# Mutating a nanobody against Csx3

The target is the bacterial CRISPR-associated protein Csx3: MQNKIEIDLSNIFKTISCTNAKLSDLDQYIDMVLEQAGEGNEITLTGAAPIWLYLKIAHALHGKAKRLLYSAPGQGISDFEVFNHDPN

The starting nanobody, numbered sequentially along its chain: QVQLQESGGGLVQAGGSLRLSCAASGNLDRILFTGWYRQAPGKERELVASIESLGKINYADSVKGRFTISRDNAKNTVYLQMNSLKPEDTAVYYCAALILFPSKSKPRYKISSNYWGQGTQVTVSS

Predicted structure:
């Protein structure tokens, strides 16, 4: 059974960059996401973060995650699937 | 539940050395990232050095060649060896970590959070 991992992107860039997400730190953000995500797991992305960071992170996860979801608490919508490489 | 404890700060003359320690304690699965940060008066907090769980290390340009980050996984402790200290290095130094731990309320779910230490003063006199 695959693990389920929630990744709050704001925790990542606020840890690495202290305040705002910086494109120059993108490689470090990707490293932290991929280390958490592992291989073949279910990943939920959440957190207040720039659109460009979500796009770059989702792209990086495409070859690693089995299933990617987005969670938008406080937006009045349920979590939704971005992709699933094991759709049965 | 997780705490970070910094130690090793103090007053040192220019050209001297200090070694900072950041010890993590509590219920945790894995430390994904540890960073040393500093904040001088009137300045924004900045990353000084970092080490990832797989060993990748980054340094700020201003400290390259003078500072060395290292890790003792058995003690969950990360060190910052600061050599050739300059007055410009005077700041409060903080450690922060991104830590993964198993959820107690959601089986098979893992959760990560960031944690910050309280800070330790480093003062470099000329």

Every structure here, and every gain, loss or tie in binding, is a computed estimate rather than a measurement.

## Contacts with the target's helices

Carrying Arg30→Trp and Phe33→Leu in CDR1, with Leu98→Pro and Asn114→Gly in CDR3, the binder is predicted to be far weaker than its parent, the starting design. In the parent, Arg30 and Asn114 hydrogen-bond to the target's Glu35 backbone and Thr15 respectively, while Phe33 and Leu98 both rest against its Met32. The variant has no reliable modelled position, so no single mutation can be blamed.

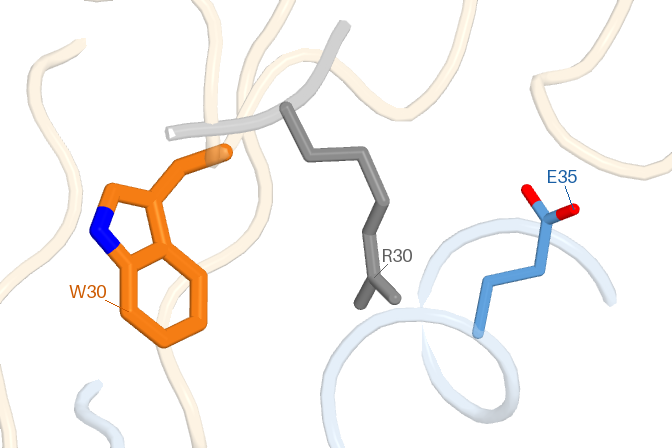
Arg30→Trp near the target's Glu35, with the variant overlaid on the parent's pose (old side chain gray, new orange, target residues blue). Here and below, any dashes link polar atoms that lie close in one sampled model; the text follows the consensus of the predictions, so the two can differ.

The mutant with Phe33→Arg and, in CDR2, Ser50→Arg looks like a long step backward in predicted binding. It too finds no convincing pose. Phe33 covers the target's Thr15, Ile16 and Met32, a largely nonpolar patch that probably suits a charge poorly, and Ser50 only grazes its Gln28.

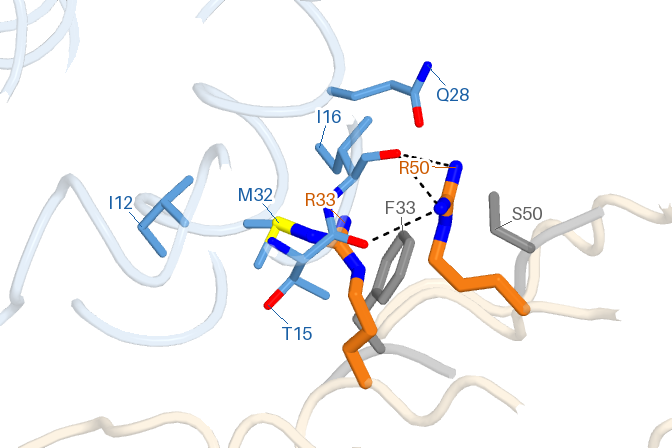
Phe33→Arg and Ser50→Arg beside the target's Ile12, Thr15, Ile16, Gln28 and Met32.

## CDR3 and the target's N-terminal strand

Binding under Leu32→Lys in CDR1 and Ala96→Pro, Arg108→Ile and Tyr109→His in CDR3 is predicted to be severely impaired. The parent's Leu32, Arg108 and Tyr109 lie against the target's Gln36, Met1 and Lys4/Glu6 respectively. The variant's placement is uncertain, but proline, which lacks a backbone NH, may distort the base of CDR3.

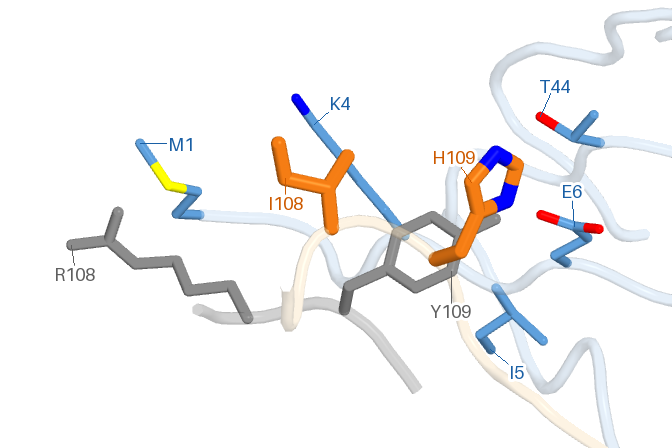
Tyr109→His and Arg108→Ile, overlaid on the parent's pose, near the target's Met1, Lys4 and Glu6.

Between the parent and the variant with Arg30→Lys and Ser112→Asn, the better predicted binder is the variant. Lys30 replaces a hydrogen bond to the target's Glu35 backbone with a salt bridge to its side chain. In CDR3, Ser112 bonds only to the target's Gln36, whereas the longer Asn112 nestles against Gln36 and Asp8, bonds to the Asp8 backbone and adds a backbone hydrogen bond with Asn11. Either mutation could account for the gain, and both pass into the new parent.

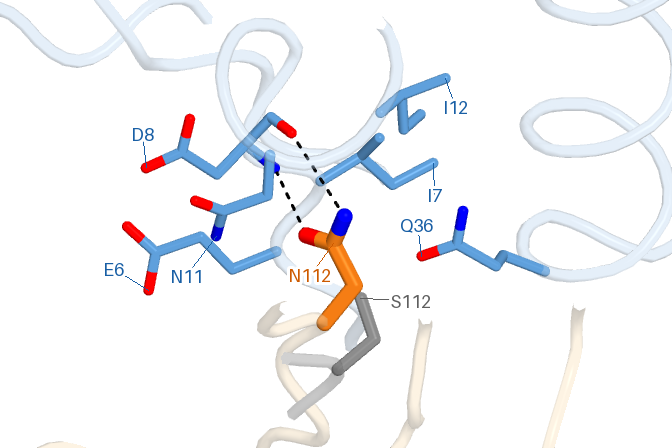
Ser112→Asn among the target's Asp8, Asn11 and Gln36.

In this model, Ser53→Asn and Leu54→Phe in CDR2, with Tyr109→Ala and Asn112→Asp, appear to leave the binder much worse at binding. Both new CDR2 residues press against the target's Glu35, but CDR3 loosens. Ala109 gives up most of the ring's contact, Lys110 loses a backbone bond to the target's Lys4, and Asp112 keeps only its contact with Gln36. Aspartate's side chain cannot donate a hydrogen bond, and the target's Asp8 may repel it.

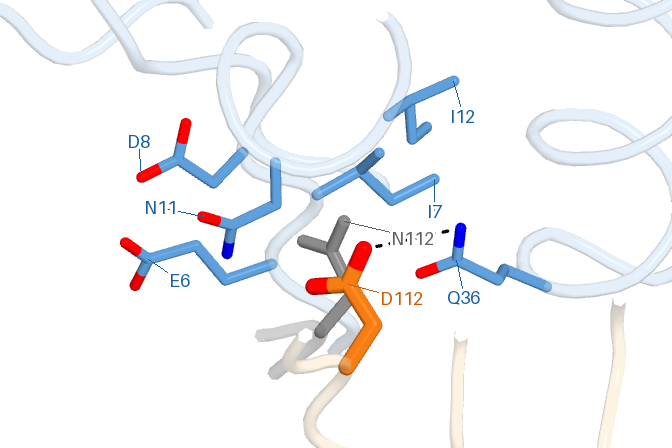
Asn112→Asp near the target's Asp8, Asn11 and Gln36.

For this binder, the CDR3 mutations Tyr109→Phe, Lys110→Ile, Ile111→Val and Ser113→Gln are predicted to help binding. Phe109 loses a hydrogen bond to the target's Glu42 but lies across its Lys4 and Glu6. Ile110 keeps the backbone bonds to those two residues, and Val111 makes lighter contact than before. Since β-branched residues favor strands, isoleucine may steady this pairing. Gln113 reaches far enough to bond to the target's Asn11, and Asn112 gains bonds to Asn11 and Gln36. Credit cannot be divided, and all four mutations enter the new parent.

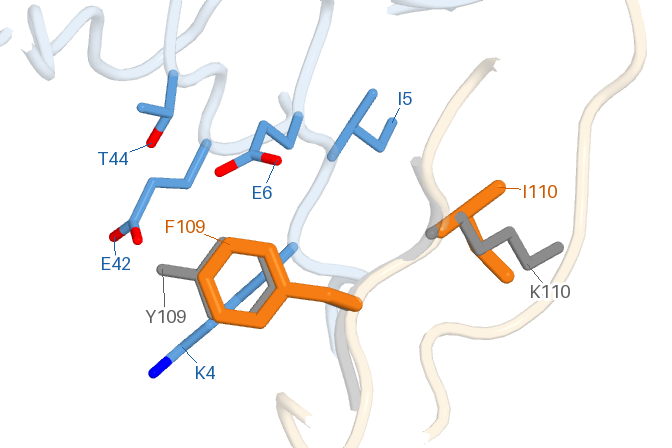
Tyr109→Phe and Lys110→Ile along the target's Lys4, Ile5 and Glu6, with Glu42 also drawn.

## The acidic patch at the target's Asp31 and Glu35

With Lys56→Arg in CDR2 and Ile99→Val in CDR3, the binder is expected to bind about as well as the parent, which is retained. Either positive side chain forms a salt bridge with the target's Asp31, and neither residue at 99 makes lasting contact.

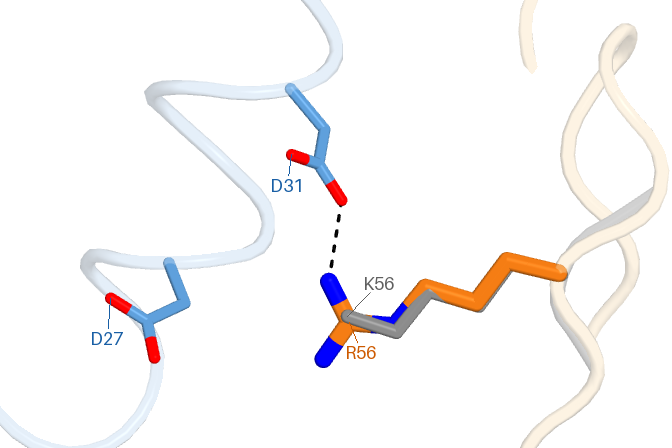
Lys56→Arg beside the target's Asp27 and Asp31.

The Leu54→Ser, Lys56→Arg mutant looks like a wash in the predictions, so the parent stays. The bridge to the target's Asp31 again survives. Ser54 gives up leucine's contact with the target's Glu35, which suggests that this contact contributes little.

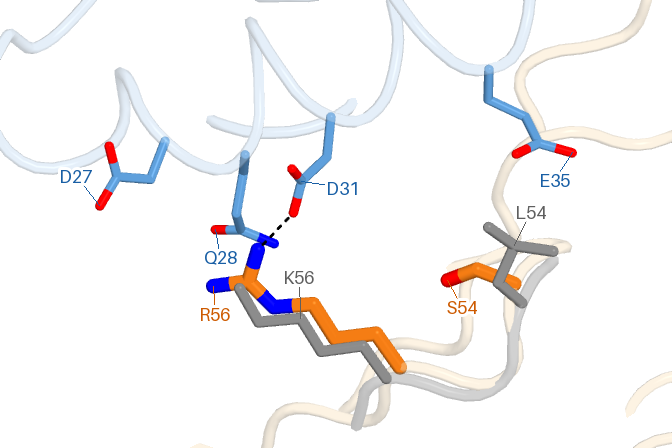
Lys56→Arg and Leu54→Ser near the target's Asp31 and Glu35.

Predicted binding under Lys30→Ser and, in CDR2, Glu52→Asn is impaired. Asn52 removes a negative charge from beside the target's Asp31, which ought to help, but it also loses most of glutamate's contact with Met32. Ser30 forfeits the salt bridge to the target's Glu35. Together these losses may outweigh the relief from repulsion.

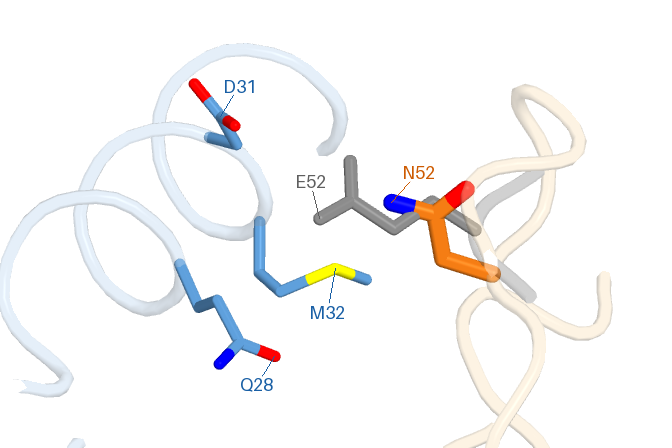
Glu52→Asn near the target's Gln28, Asp31 and Met32.

## Side chains along the paired strands

Between the parent and the variant with Ser50→Glu, Arg108→Lys, Phe109→Ile and Ile110→Arg, the predictions favor the parent by far. Glu50 gains a hydrogen bond to the target's Gln28, and Arg110 preserves the backbone pairing. However, Lys108 loses both the contact with the target's Met1 and the backbone bond to its Lys4, and Ile109 no longer covers Glu6. A looser hold on the strand is one likely cost.

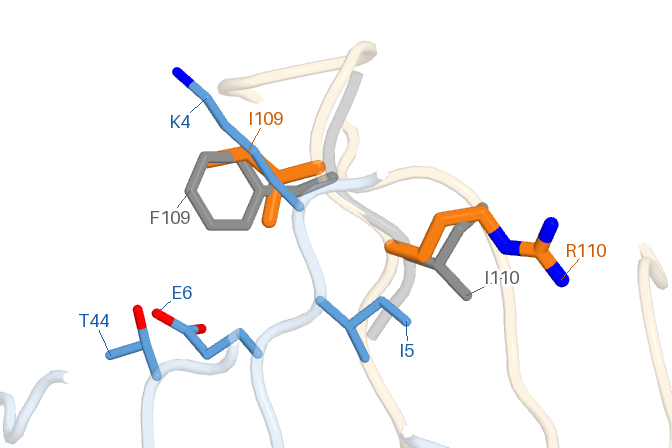
Ile110→Arg and Phe109→Ile along the target's Lys4, Ile5 and Glu6.

In this model, Leu32→Phe, Leu100→Ile, Ile110→Ser and Asn114→Ser appear to leave the binder worse at binding. Phe32 and CDR3's Ile100 both touch the target's Gln36, and Ser114 trades contact with its Asn11 for a bond to Thr15. Ser110 keeps the backbone bonds, though Phe109 slips off the target's Glu6. The contacts explain little here, but serine may support the strand less well than isoleucine.

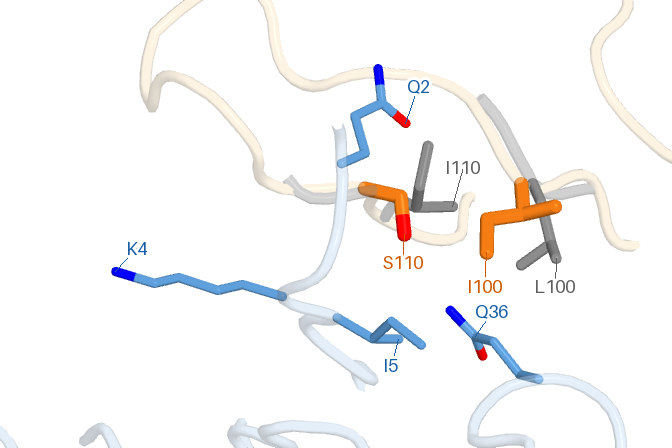
Ile110→Ser and Leu100→Ile with the target's Lys4, Ile5 and Gln36.

## The helical face and its rim

For this binder, Phe33→Met, Ser53→Asp, Ala97→Ile and Gln113→Thr are predicted to hinder binding. Met33 touches the same target residues as phenylalanine, and CDR3's Ile97 makes no lasting contact. Asp53 replaces a hydrogen bond to the target's Glu35 with a like charge, and the Lys30 salt bridge disappears. The shorter Thr113 loses the bond to the target's Asn11. These polar changes plausibly explain the decline.

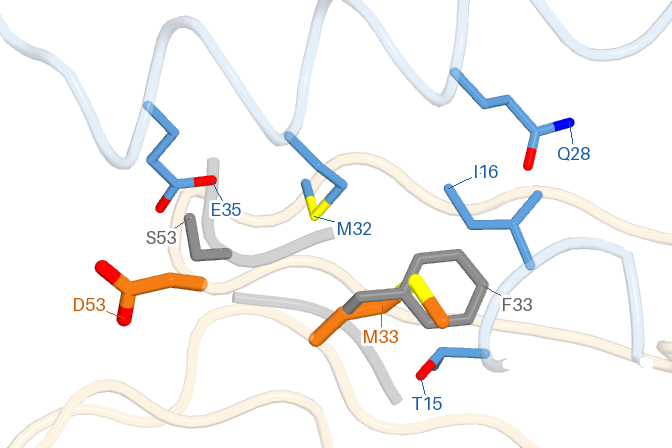
Phe33→Met and Ser53→Asp near the target's Thr15, Ile16, Met32 and Glu35.

Carrying Phe33→Val, Glu52→Ile, Lys56→Asn and Asn112→Thr, the binder is predicted to be far weaker than the parent. No trustworthy pose emerges. The mutations remove the ring over the target's Met32, the charge paired with its Asp31 and the amide beside its Asp8, perhaps too many supports to lose at once.

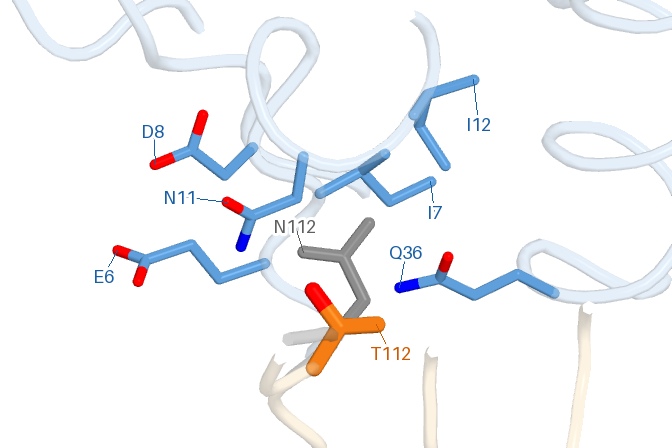
Asn112→Thr near the target's Asp8, Asn11 and Gln36.

The CDR3 mutant with Lys104→Arg and Asn114→Leu looks level with the parent in predicted binding and is not adopted. Neither residue at 104 holds on to the target. Leu114 extends asparagine's contact with the target's Asn11 to Lys14 and Thr15, but the loss of the Lys30 salt bridge may offset this.

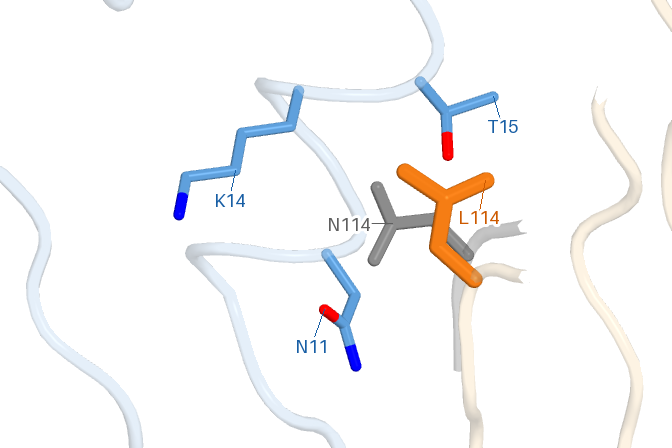
Asn114→Leu beside the target's Asn11, Lys14 and Thr15.

Binding under Ser50→Leu and Asn114→Gln is computed to be badly impaired. Gln114 bonds to the target's Thr15, while Leu50 only brushes its Gln28 and Met32. Elsewhere, Leu98 loses contact with the target's Ile12 and Met32, and the Lys30 salt bridge breaks. The mutations may shift the binder on the helices, giving up nonpolar contact at the center.

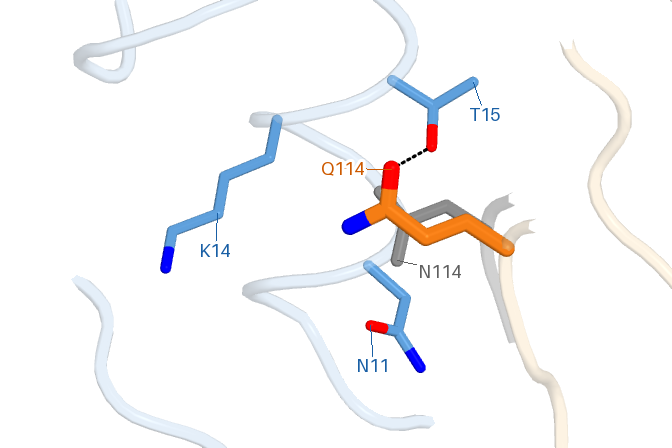
Asn114→Gln beside the target's Asn11, Lys14 and Thr15.

Between the parent and the Ser50→Asp, Phe109→Trp variant, neither is the better predicted binder, and the parent stays. Asp50 bonds to the target's Gln28, and the larger Trp109 ring reaches its Ile5 and Thr44 as well as Lys4 and Glu6. The extra contacts bring no evident gain, but the strand seems to accommodate another aromatic residue.

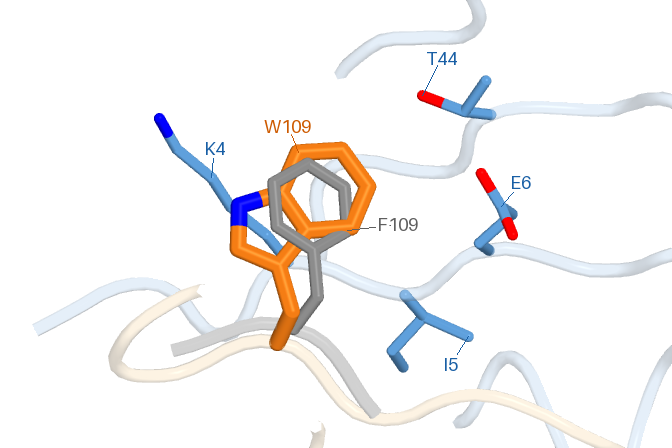
Phe109→Trp over the target's Lys4, Ile5, Glu6 and Thr44.

In this model, Leu98→Phe and Ile110→His appear to leave the binder far worse at binding. Phe98 touches the target's Asn11, Ile12 and Met32 just as leucine does, and His110 keeps the backbone pairing. Yet Asn112 loses its contacts with the target's Asp8 and its backbone bond with Asn11. The bulkier ring at 98 may displace it, although His110 could also be responsible.

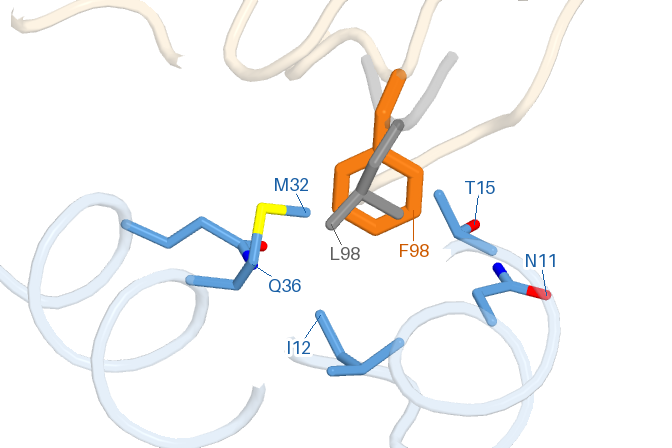
Leu98→Phe among the target's Asn11, Ile12, Thr15, Met32 and Gln36.

## The whole interface

The best design carries Arg30→Lys, Tyr109→Phe, Lys110→Ile, Ile111→Val, Ser112→Asn and Ser113→Gln. It has a confidently modelled interface and is predicted to bind far better than the starting nanobody.

Its sequence is: QVQLQESGGGLVQAGGSLRLSCAASGNLDKILFTGWYRQAPGKERELVASIESLGKINYADSVKGRFTISRDNAKNTVYLQMNSLKPEDTAVYYCAALILFPSKSKPRFIVNQNYWGQGTQVTVSS

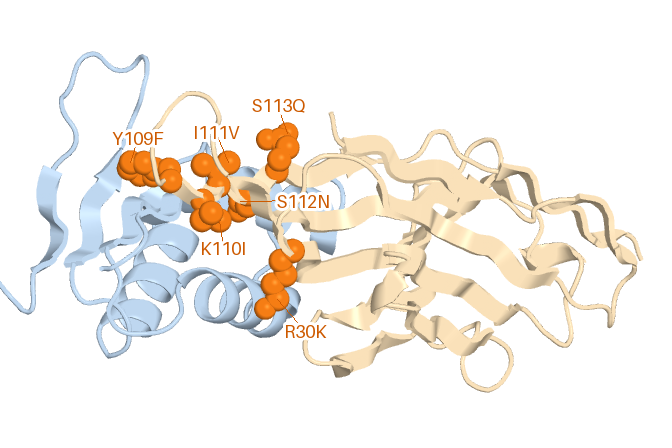
The final complex, with the target pale blue, the binder pale orange and side chains that differ from the start as orange spheres.

Although no mutation is tested alone, the predictions favor a CDR3 that pairs with the target's first strand through the backbones of binder residues 108 and 110, with arginine at 108, an aromatic ring (Phe, Tyr or Trp) at 109 and isoleucine at 110. They also favor the amides Asn112 and Gln113, which form hydrogen bonds around the target's Asp8, Asn11 and Gln36.

On the helices, the preferred binder keeps the nonpolar Phe33 and Leu98 over the target's Ile12, Thr15, Ile16 and Met32. It meets the target's Glu35 with Lys30 and the hydroxyl of Ser53, and its Asp31 with lysine or arginine at 56.

The predictions argue against aspartate at binder positions 53 and 112, near the target's own acids, and against long side chains at 50, prolines at 96 or 98, or a small residue at 109. They give no reward to an added contact that comes at the expense of the strand pairing, the central nonpolar packing or the bonds around Asn112.